The binder, a nanobody, covers a largely helical surface of its target, a dinitrogenase iron-molybdenum cofactor biosynthesis domain-containing protein from Prolixibacter. Nonpolar side chains lie beside charged ones here, and short loops border the helices. Every structure and outcome below comes from computational prediction, with no laboratory measurement behind it.

Target sequence: MKTIITSKGSELTALFEKRFGRAAYYCIYDENSESISFIPNEQANAHGGAGTNAAGKMLELGIERIVSGDIGPKAKDVLEKFDVEMISLTDTGQTIEQIIRQLKTK

Starting nanobody: QVQLQESGGGLVQAGGSLRLSCAASGNINSNFILGWYRQAPGKEREFVAGIYSGRTKEADSVKGRFTISRDNAKNTVYLQMNSLKPEDTAVYYCAADDLILDSTYWGQGTQVTVSS

Predicted starting complex, target first:
Amino acid sequence: MKTIITSKGSELTALFEKRFGRAAYYCIYDENSESISFIPNEQANAHGGAGTNAAGKMLELGIERIVSGDIGPKAKDVLEKFDVEMISLTDTGQTIEQIIRQLKTK
Amino acid sequence: QVQLQESGGGLVQAGGSLRLSCAASGNINSNFILGWYRQAPGKEREFVAGIYSGRTKEADSVKGRFTISRDNAKNTVYLQMNSLKPEDTAVYYCAADDLILDSTYWGQGTQVTVSS
């Protein structure tokens, strides 16, 4: 399973970012290979469509699950249509590493 | 502006197959989800299958029987319908969802009738 976690930075110690379309980085956690990587969100500062553009990007990357906070209704519709699981977190004080540990114990 | 034209509908016996085609023209771009919906008399229009950037989804009610595909060179989306059942009887609509403008373009529909 490939999981995206929205992140404020490009390292495991970075804080979770609740904004889906405006996150500076996306952390890609591949559960099968246990690989972790970060990609920058080049659309974080777009004038519009950041959420739907991000949803399209997740589909292109083969993402099956998203851990974020604020996902707009249009982005949700796109992701649900293609069976992408969404986990919404409100606690922005966690690091990416802490979130990955929580995903591993489920 | 986007225009959609369906074809390939008709009458078929249960267990049979049909292939629907939808030719898309106009300002179609990568931000559009292309797909198929269907509406039986007295029911709401329901999602059948969608394709976006190579990723496909078929509704649970048709999964394993229907397959959506796209020919980018022809701007055409297809619905291969196998193992048809009488409950698949409906008008099938091609749709293009513009994710940027939050608008949906519809074809005029093609009738599929599955007899027992």

Residues are numbered sequentially along each chain, without an antibody numbering scheme. Each candidate mutates the incumbent, meaning the best design so far, and is compared with it.

Q: Asn31, in the binder's CDR1, has no steady contact with the target. What does N31S do?

A: Predicted affinity is about the same, and the starting design remains the incumbent. Serine makes no steady contact either, so the position probably contributes little to the interface.

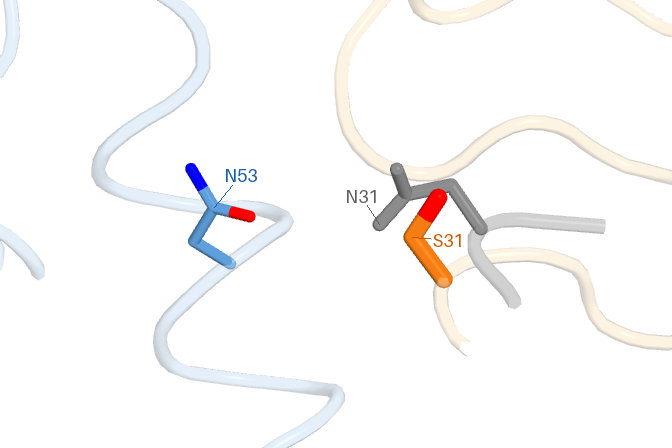
N31S near target Asn53, with the old side chain in gray, the new one in orange and target residues in blue. Each close-up shows one of several predicted models, with close polar atoms joined by dashes; the text goes by what most predictions agree on, which may be fewer bonds.

Q: The binder's Arg55, in CDR2, lies against target Leu59 and Phe82 and hydrogen-bonds to the backbone of target Ile63 and Phe82. How does R55Y fare?

A: The predicted effect is negative, and the mutation is dropped. The model cannot place this candidate with confidence. A rigid ring probably cannot imitate arginine, whose flexible stem covers nonpolar surface while its tip reaches backbone carbonyls.

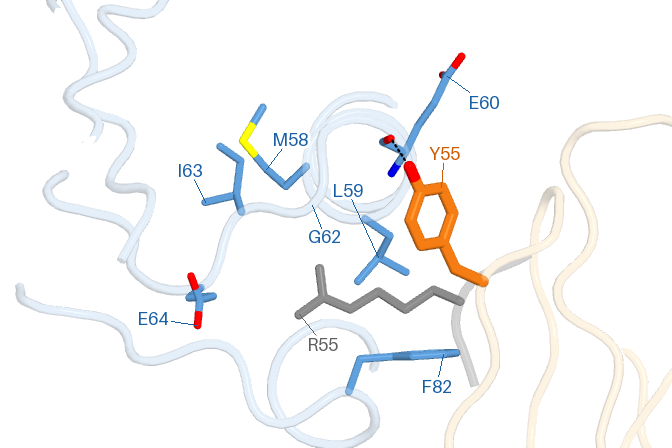
R55Y with target Leu59, Ile63, Phe82 and their neighbors.

Q: Ser53 of the binder's CDR2 only grazes target Glu60. What follows from S53T?

A: Predicted affinity is essentially unchanged, so serine stays. Threonine brushes target Leu59 and Glu60, apparently too lightly for its extra methyl group to matter.

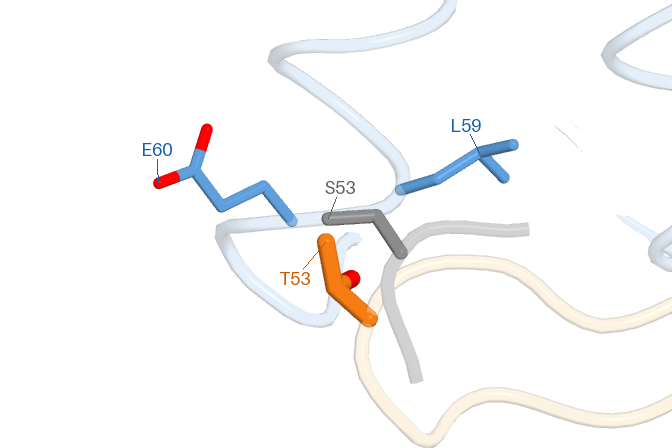
S53T beside target Leu59 and Glu60.

Q: R55K changes the binder arginine that meets target Leu59, Ile63 and Phe82. D102L replaces a CDR3 aspartate that rests on target Lys74 and forms a salt bridge with it. What do they do together?

A: Predicted affinity is far lower, and neither is kept. No reliable binding arrangement emerges. Lysine retains the charge but lacks arginine's broad hydrogen-bonding tip, and leucine cannot form a salt bridge. This pair alone cannot show which matters more.

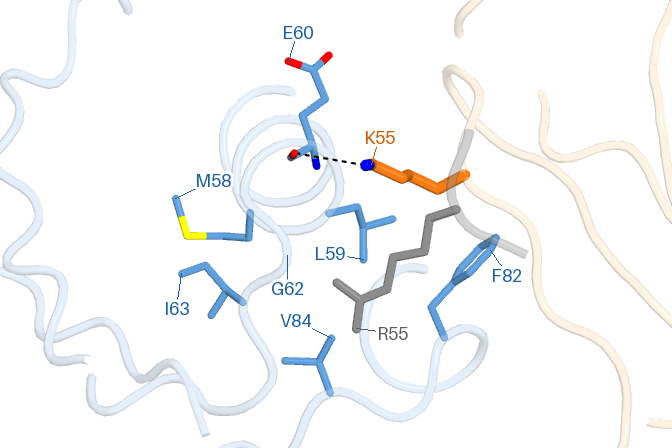
R55K among target Leu59, Ile63, Phe82 and nearby residues.

Q: The binder's Asp97, in CDR3, forms a salt bridge with target Lys81, as its Asp102 does with target Lys74. What happens with D97E and D102L?

A: The predicted effect is positive, and this candidate becomes the incumbent. Glu97 keeps the bridge to target Lys81, while Leu102 packs against target Thr52 and Lys74. Longer reach at 97 or added nonpolar contact at 102 could explain the gain. The bridge to Lys74 appears dispensable, which casts suspicion on R55K in the previous candidate.

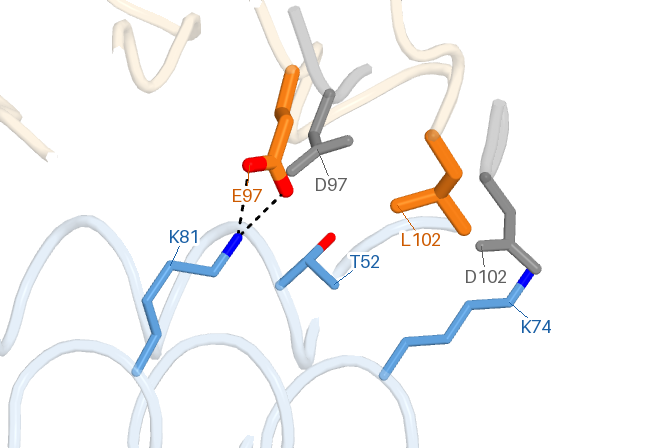
D97E and D102L with target Thr52, Lys74 and Lys81.

Q: The binder's Lys57, in CDR2, contacts target Phe82 and forms a salt bridge with target Asp83. Its Leu99, in CDR3, touches target Val78 and makes a backbone hydrogen bond with target Thr52. What is the effect of K57D with L99R?

A: Predicted affinity is much lower, and the incumbent stands. The modelled placement is too uncertain to yield contacts. Aspartate would face the like charge of target Asp83, and arginine would bring a charge onto nonpolar Val78. Either could be responsible.

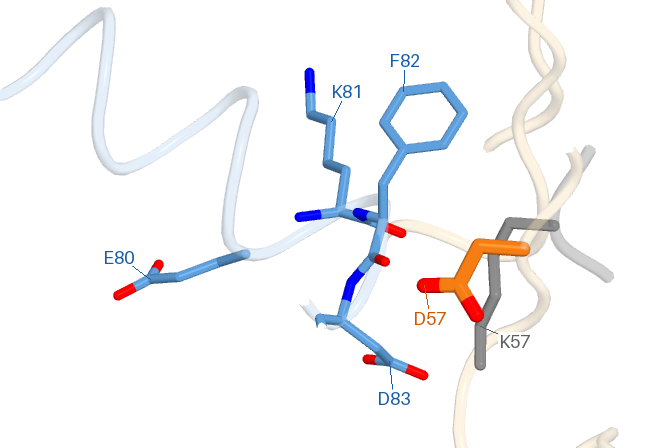
K57D near target Glu80, Lys81, Phe82 and Asp83.

Q: Binder Arg55 combines packing on target Leu59 and Phe82 with hydrogen bonds to the target backbone. How does R55L compare?

A: Predicted affinity is lower, so arginine stays. Leucine preserves the packing but cannot make those hydrogen bonds. Elsewhere, binder Tyr52 gains packing and a hydrogen bond with target Glu60, and binder Leu102 reaches target Gly49, without making up the loss. This suggests that arginine's polar tip matters.

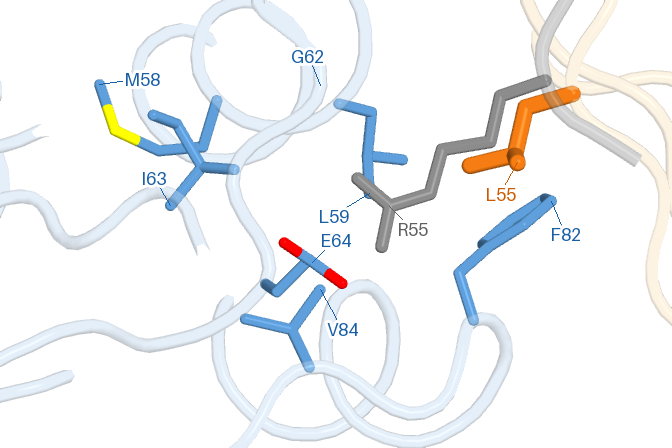
R55L with target Leu59, Ile63, Phe82 and surrounding residues.

Q: Ile33, in the binder's CDR1, sits against target Val78 and Phe82, while binder Lys57 touches target Phe82 and pairs with Asp83. What comes of I33T and K57R?

A: The predicted effect is neutral, and neither is adopted. Thr33 touches only Phe82. Arg57 lies along target Lys81, Phe82 and Asp83 and hydrogen-bonds to the backbone of Glu80 and Lys81, but the salt bridge is gone. Binder Arg55 also loses its bond to the Phe82 backbone. The gains and losses may cancel, or each may be minor.

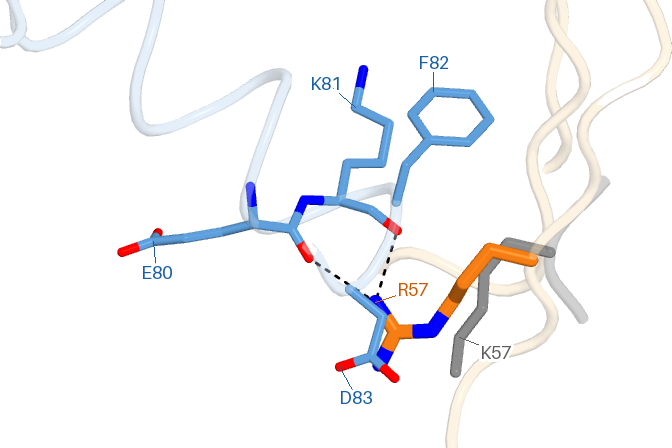
K57R beside target Glu80, Lys81, Phe82 and Asp83.

Q: The binder's Glu97 forms a salt bridge with target Lys81. What does E97K do?

A: The predicted effect is strongly negative, and glutamate is retained. The model finds no convincing way to dock this candidate. The likely cause is that an attractive charge pair becomes two positive side chains facing each other.

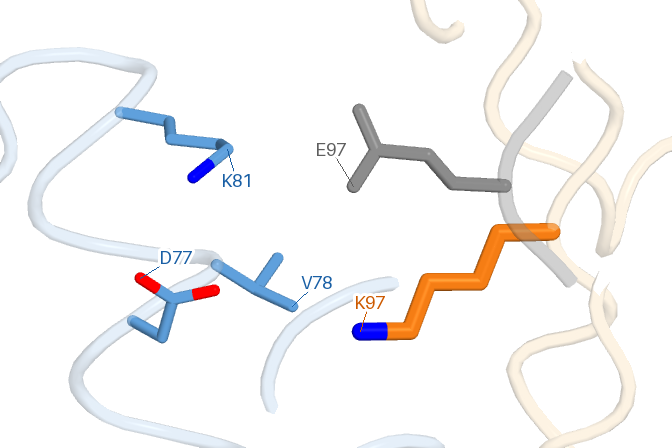
E97K with target Asp77, Val78 and Lys81.

Q: I33L alters the binder's contact with target Val78 and Phe82, and R55K replaces the arginine that packs on target Leu59 and Phe82 and bonds to the target backbone. How does the pair fare?

A: Predicted affinity is lower, and the incumbent holds. Leu33 keeps the contacts isoleucine had, and binder Leu102 gains one with target Gly49. Lys55, however, only skims target Leu59, Glu60 and Phe82, with no backbone hydrogen bonds. That makes R55K the likelier cause, although the pair does not isolate it.

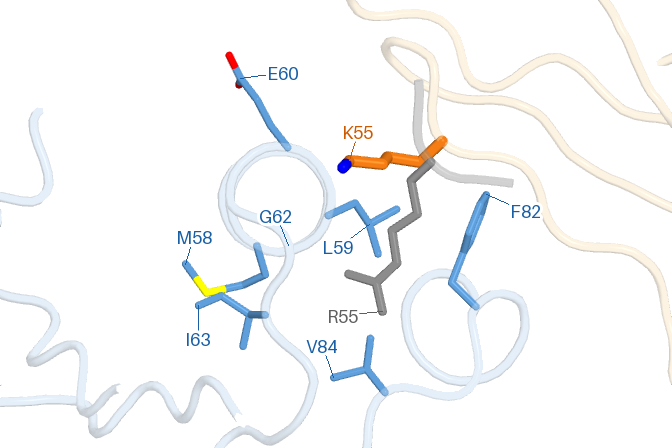
R55K near target Leu59, Glu60, Ile63 and Phe82.

Q: Binder Lys57 rests on target Phe82 and Asp83, forming a salt bridge with the latter. What happens with K57N?

A: Predicted affinity is higher, making this the new incumbent. Asn57 hydrogen-bonds to target Asp83 and the Lys81 backbone, and packs against Lys81 and Phe82. Binder Tyr52 gains packing and a hydrogen bond with target Glu60, although the binder's framework Asp60 now lies near the like charge of target Asp83. A short, neutral amide may fit this edge better than a long, flexible lysine.

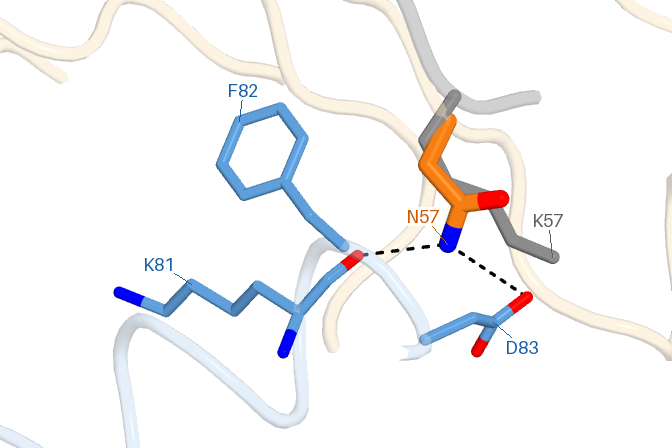
K57N with target Lys81, Phe82 and Asp83.

Q: Binder Glu97 pairs with target Lys81 while sitting near the like-charged target Asp77. Binder Leu99 packs against target Thr52 and Val78 and has a backbone hydrogen bond with Thr52. What do E97F and L99S do?

A: Predicted affinity is far lower, and both are discarded. The model gives no trustworthy arrangement of the complex. Phenylalanine would remove the repulsion but also the salt bridge, and serine would leave much of leucine's space empty. Their separate costs are unknown.

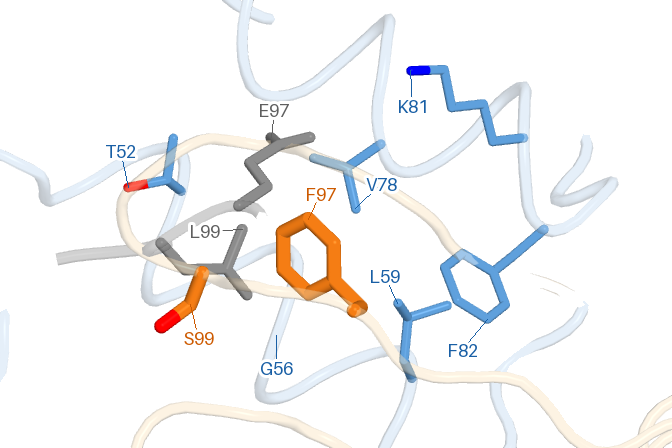
E97F and L99S with target Thr52, Val78, Lys81 and nearby residues.

Q: In the binder's CDR3, Leu99 meets target Thr52 and Val78, and Ile100 rests on target Asn53. What is the result of L99D with I100V?

A: The predicted effect is sharply negative, so the incumbent is kept. Where this candidate would sit is uncertain. Placing a carboxylate against target Val78 is plausibly costlier than trimming a methyl group at 100. Each replacement of Leu99 so far accompanies a large loss, but always alongside another mutation.

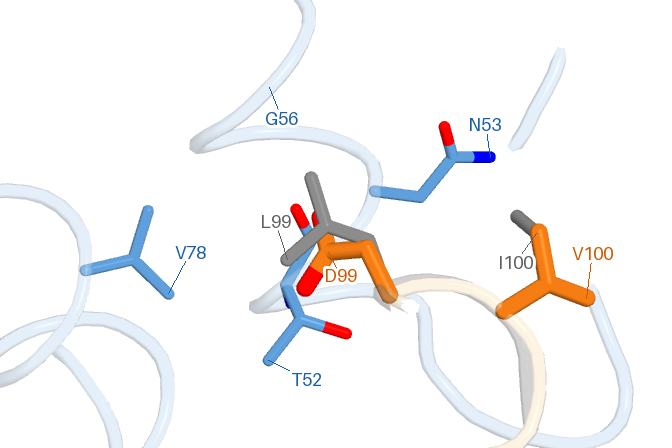
L99D and I100V laid onto the earlier design's pose, with target Thr52, Asn53, Gly56 and Val78.

Q: Next to binder Arg55, with its packing on target Leu59 and Phe82 and its backbone hydrogen bonds, binder Thr56 makes only a glancing contact with Phe82. How do R55Q and T56N perform?

A: Predicted affinity is lower, and neither is carried forward. Gln55 packs against target Phe82 alone and makes no backbone hydrogen bonds, while Asn56 is as peripheral as threonine was. The loss probably comes from position 55, where glutamine is polar but shorter than arginine.

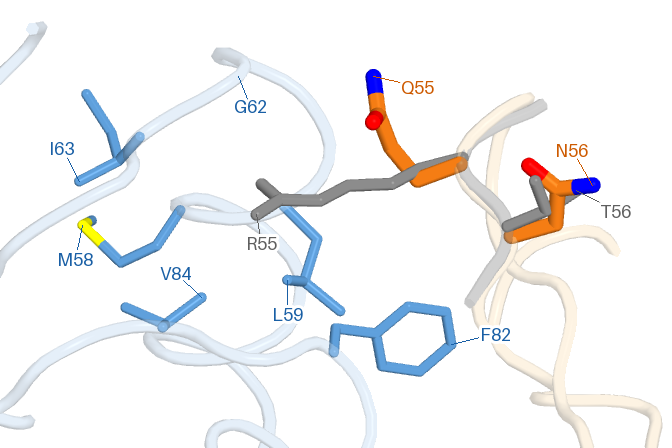
R55Q and T56N with target Leu59, Ile63, Phe82 and their neighbors.

Q: The binder's Ile33 touches target Val78 and Phe82. What does I33V change?

A: Predicted affinity hardly moves, and isoleucine stays. Valine keeps Phe82 but loses Val78, as threonine did. Isoleucine's contact with Val78 seems to be worth little.

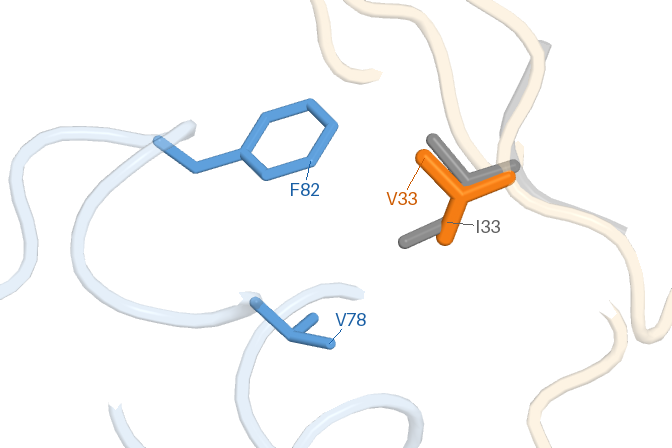
I33V beside target Val78 and Phe82.

Q: In the incumbent, binder Leu102 lies against target Thr52. How does L102I compare?

A: The predicted effect is neutral, leaving leucine in place. Isoleucine contacts target Gly49 and Lys74 instead. This part of the surface appears to accept either nonpolar shape.

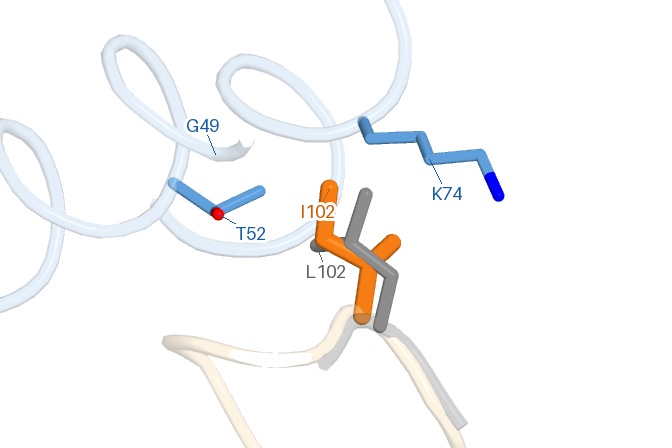
L102I with target Gly49, Thr52 and Lys74.

Q: Tyr52, in the binder's CDR2, spreads across target Gly56, Leu59, Glu60 and Phe82 and hydrogen-bonds to Glu60. What follows from Y52T?

A: Predicted affinity is lower, so tyrosine is retained. The binder's new threonine reaches only Phe82. Having no side chain, target Gly56 leaves room for a flat ring to lie against the helix, and threonine is probably too small to cover that surface.

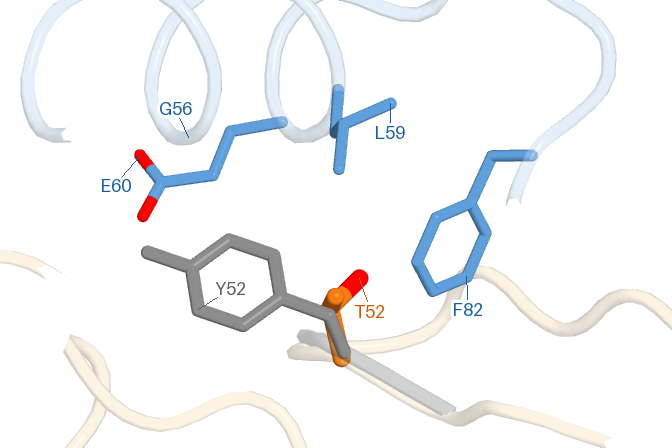
Y52T with target Gly56, Leu59, Glu60 and Phe82.

Q: Binder Ile33 packs against target Val78 and Phe82. What does I33L do on its own?

A: The predicted effect is positive, and this candidate takes over as incumbent. Leucine touches the same residues. Binder Tyr37 gains packing on target Lys81, while binder Tyr52 loses its hold on target Glu60. These contacts do not clearly explain the gain, though leucine's different branching may fit better. The result adds to the case against R55K in their earlier pairing.

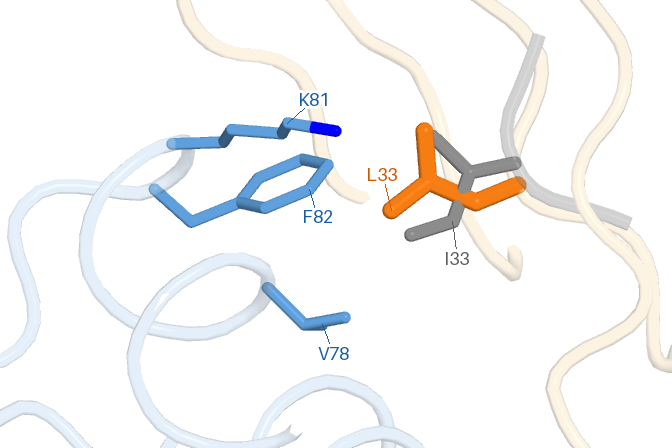
I33L with target Val78, Lys81 and Phe82.

This last incumbent is the best design overall. It carries I33L, K57N, D97E and D102L, its modelled interface is confident, and its predicted affinity is far higher than that of the starting design.

Final nanobody: QVQLQESGGGLVQAGGSLRLSCAASGNINSNFLLGWYRQAPGKEREFVAGIYSGRTNEADSVKGRFTISRDNAKNTVYLQMNSLKPEDTAVYYCAAEDLILLSTYWGQGTQVTVSS

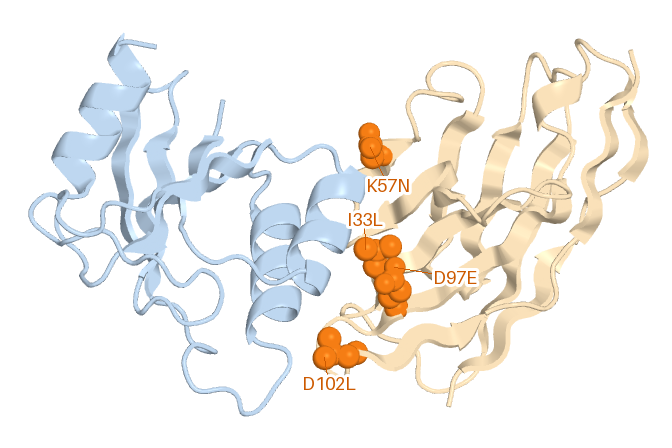
The whole final complex, with the target in pale blue, the binder in pale orange and side chains that differ from the start as orange spheres.

The predictions favor a binder that covers the target's nonpolar patch of Leu59, Val78 and Phe82. Leucine suits binder position 33, and a large aromatic ring suits 52, lying over target Gly56 and Leu59. Position 55 favors arginine, which both packs on the patch and hydrogen-bonds to the target Ile63 backbone. Leucine at 99 covers target Thr52 and Val78, though the evidence for it comes only from paired mutations.

Around that patch, the predictions favor an acidic side chain at binder 97 facing target Lys81, which the framework's Tyr37 and Phe47 also contact. A neutral amide at binder 57 suits target Asp83 and the Lys81 backbone, and in the final model binder Lys63 supplies a salt bridge to Asp83. Leucine and isoleucine serve about equally at binder 102, while 31 and 53 tolerate the small changes tried.

The changes to avoid, as far as these predictions go, are replacing binder Arg55, shrinking Tyr52 and putting a positive charge at 97. With less certainty, they also argue against an acid at binder 57, an aromatic ring at 97, and charged or small polar residues at 99.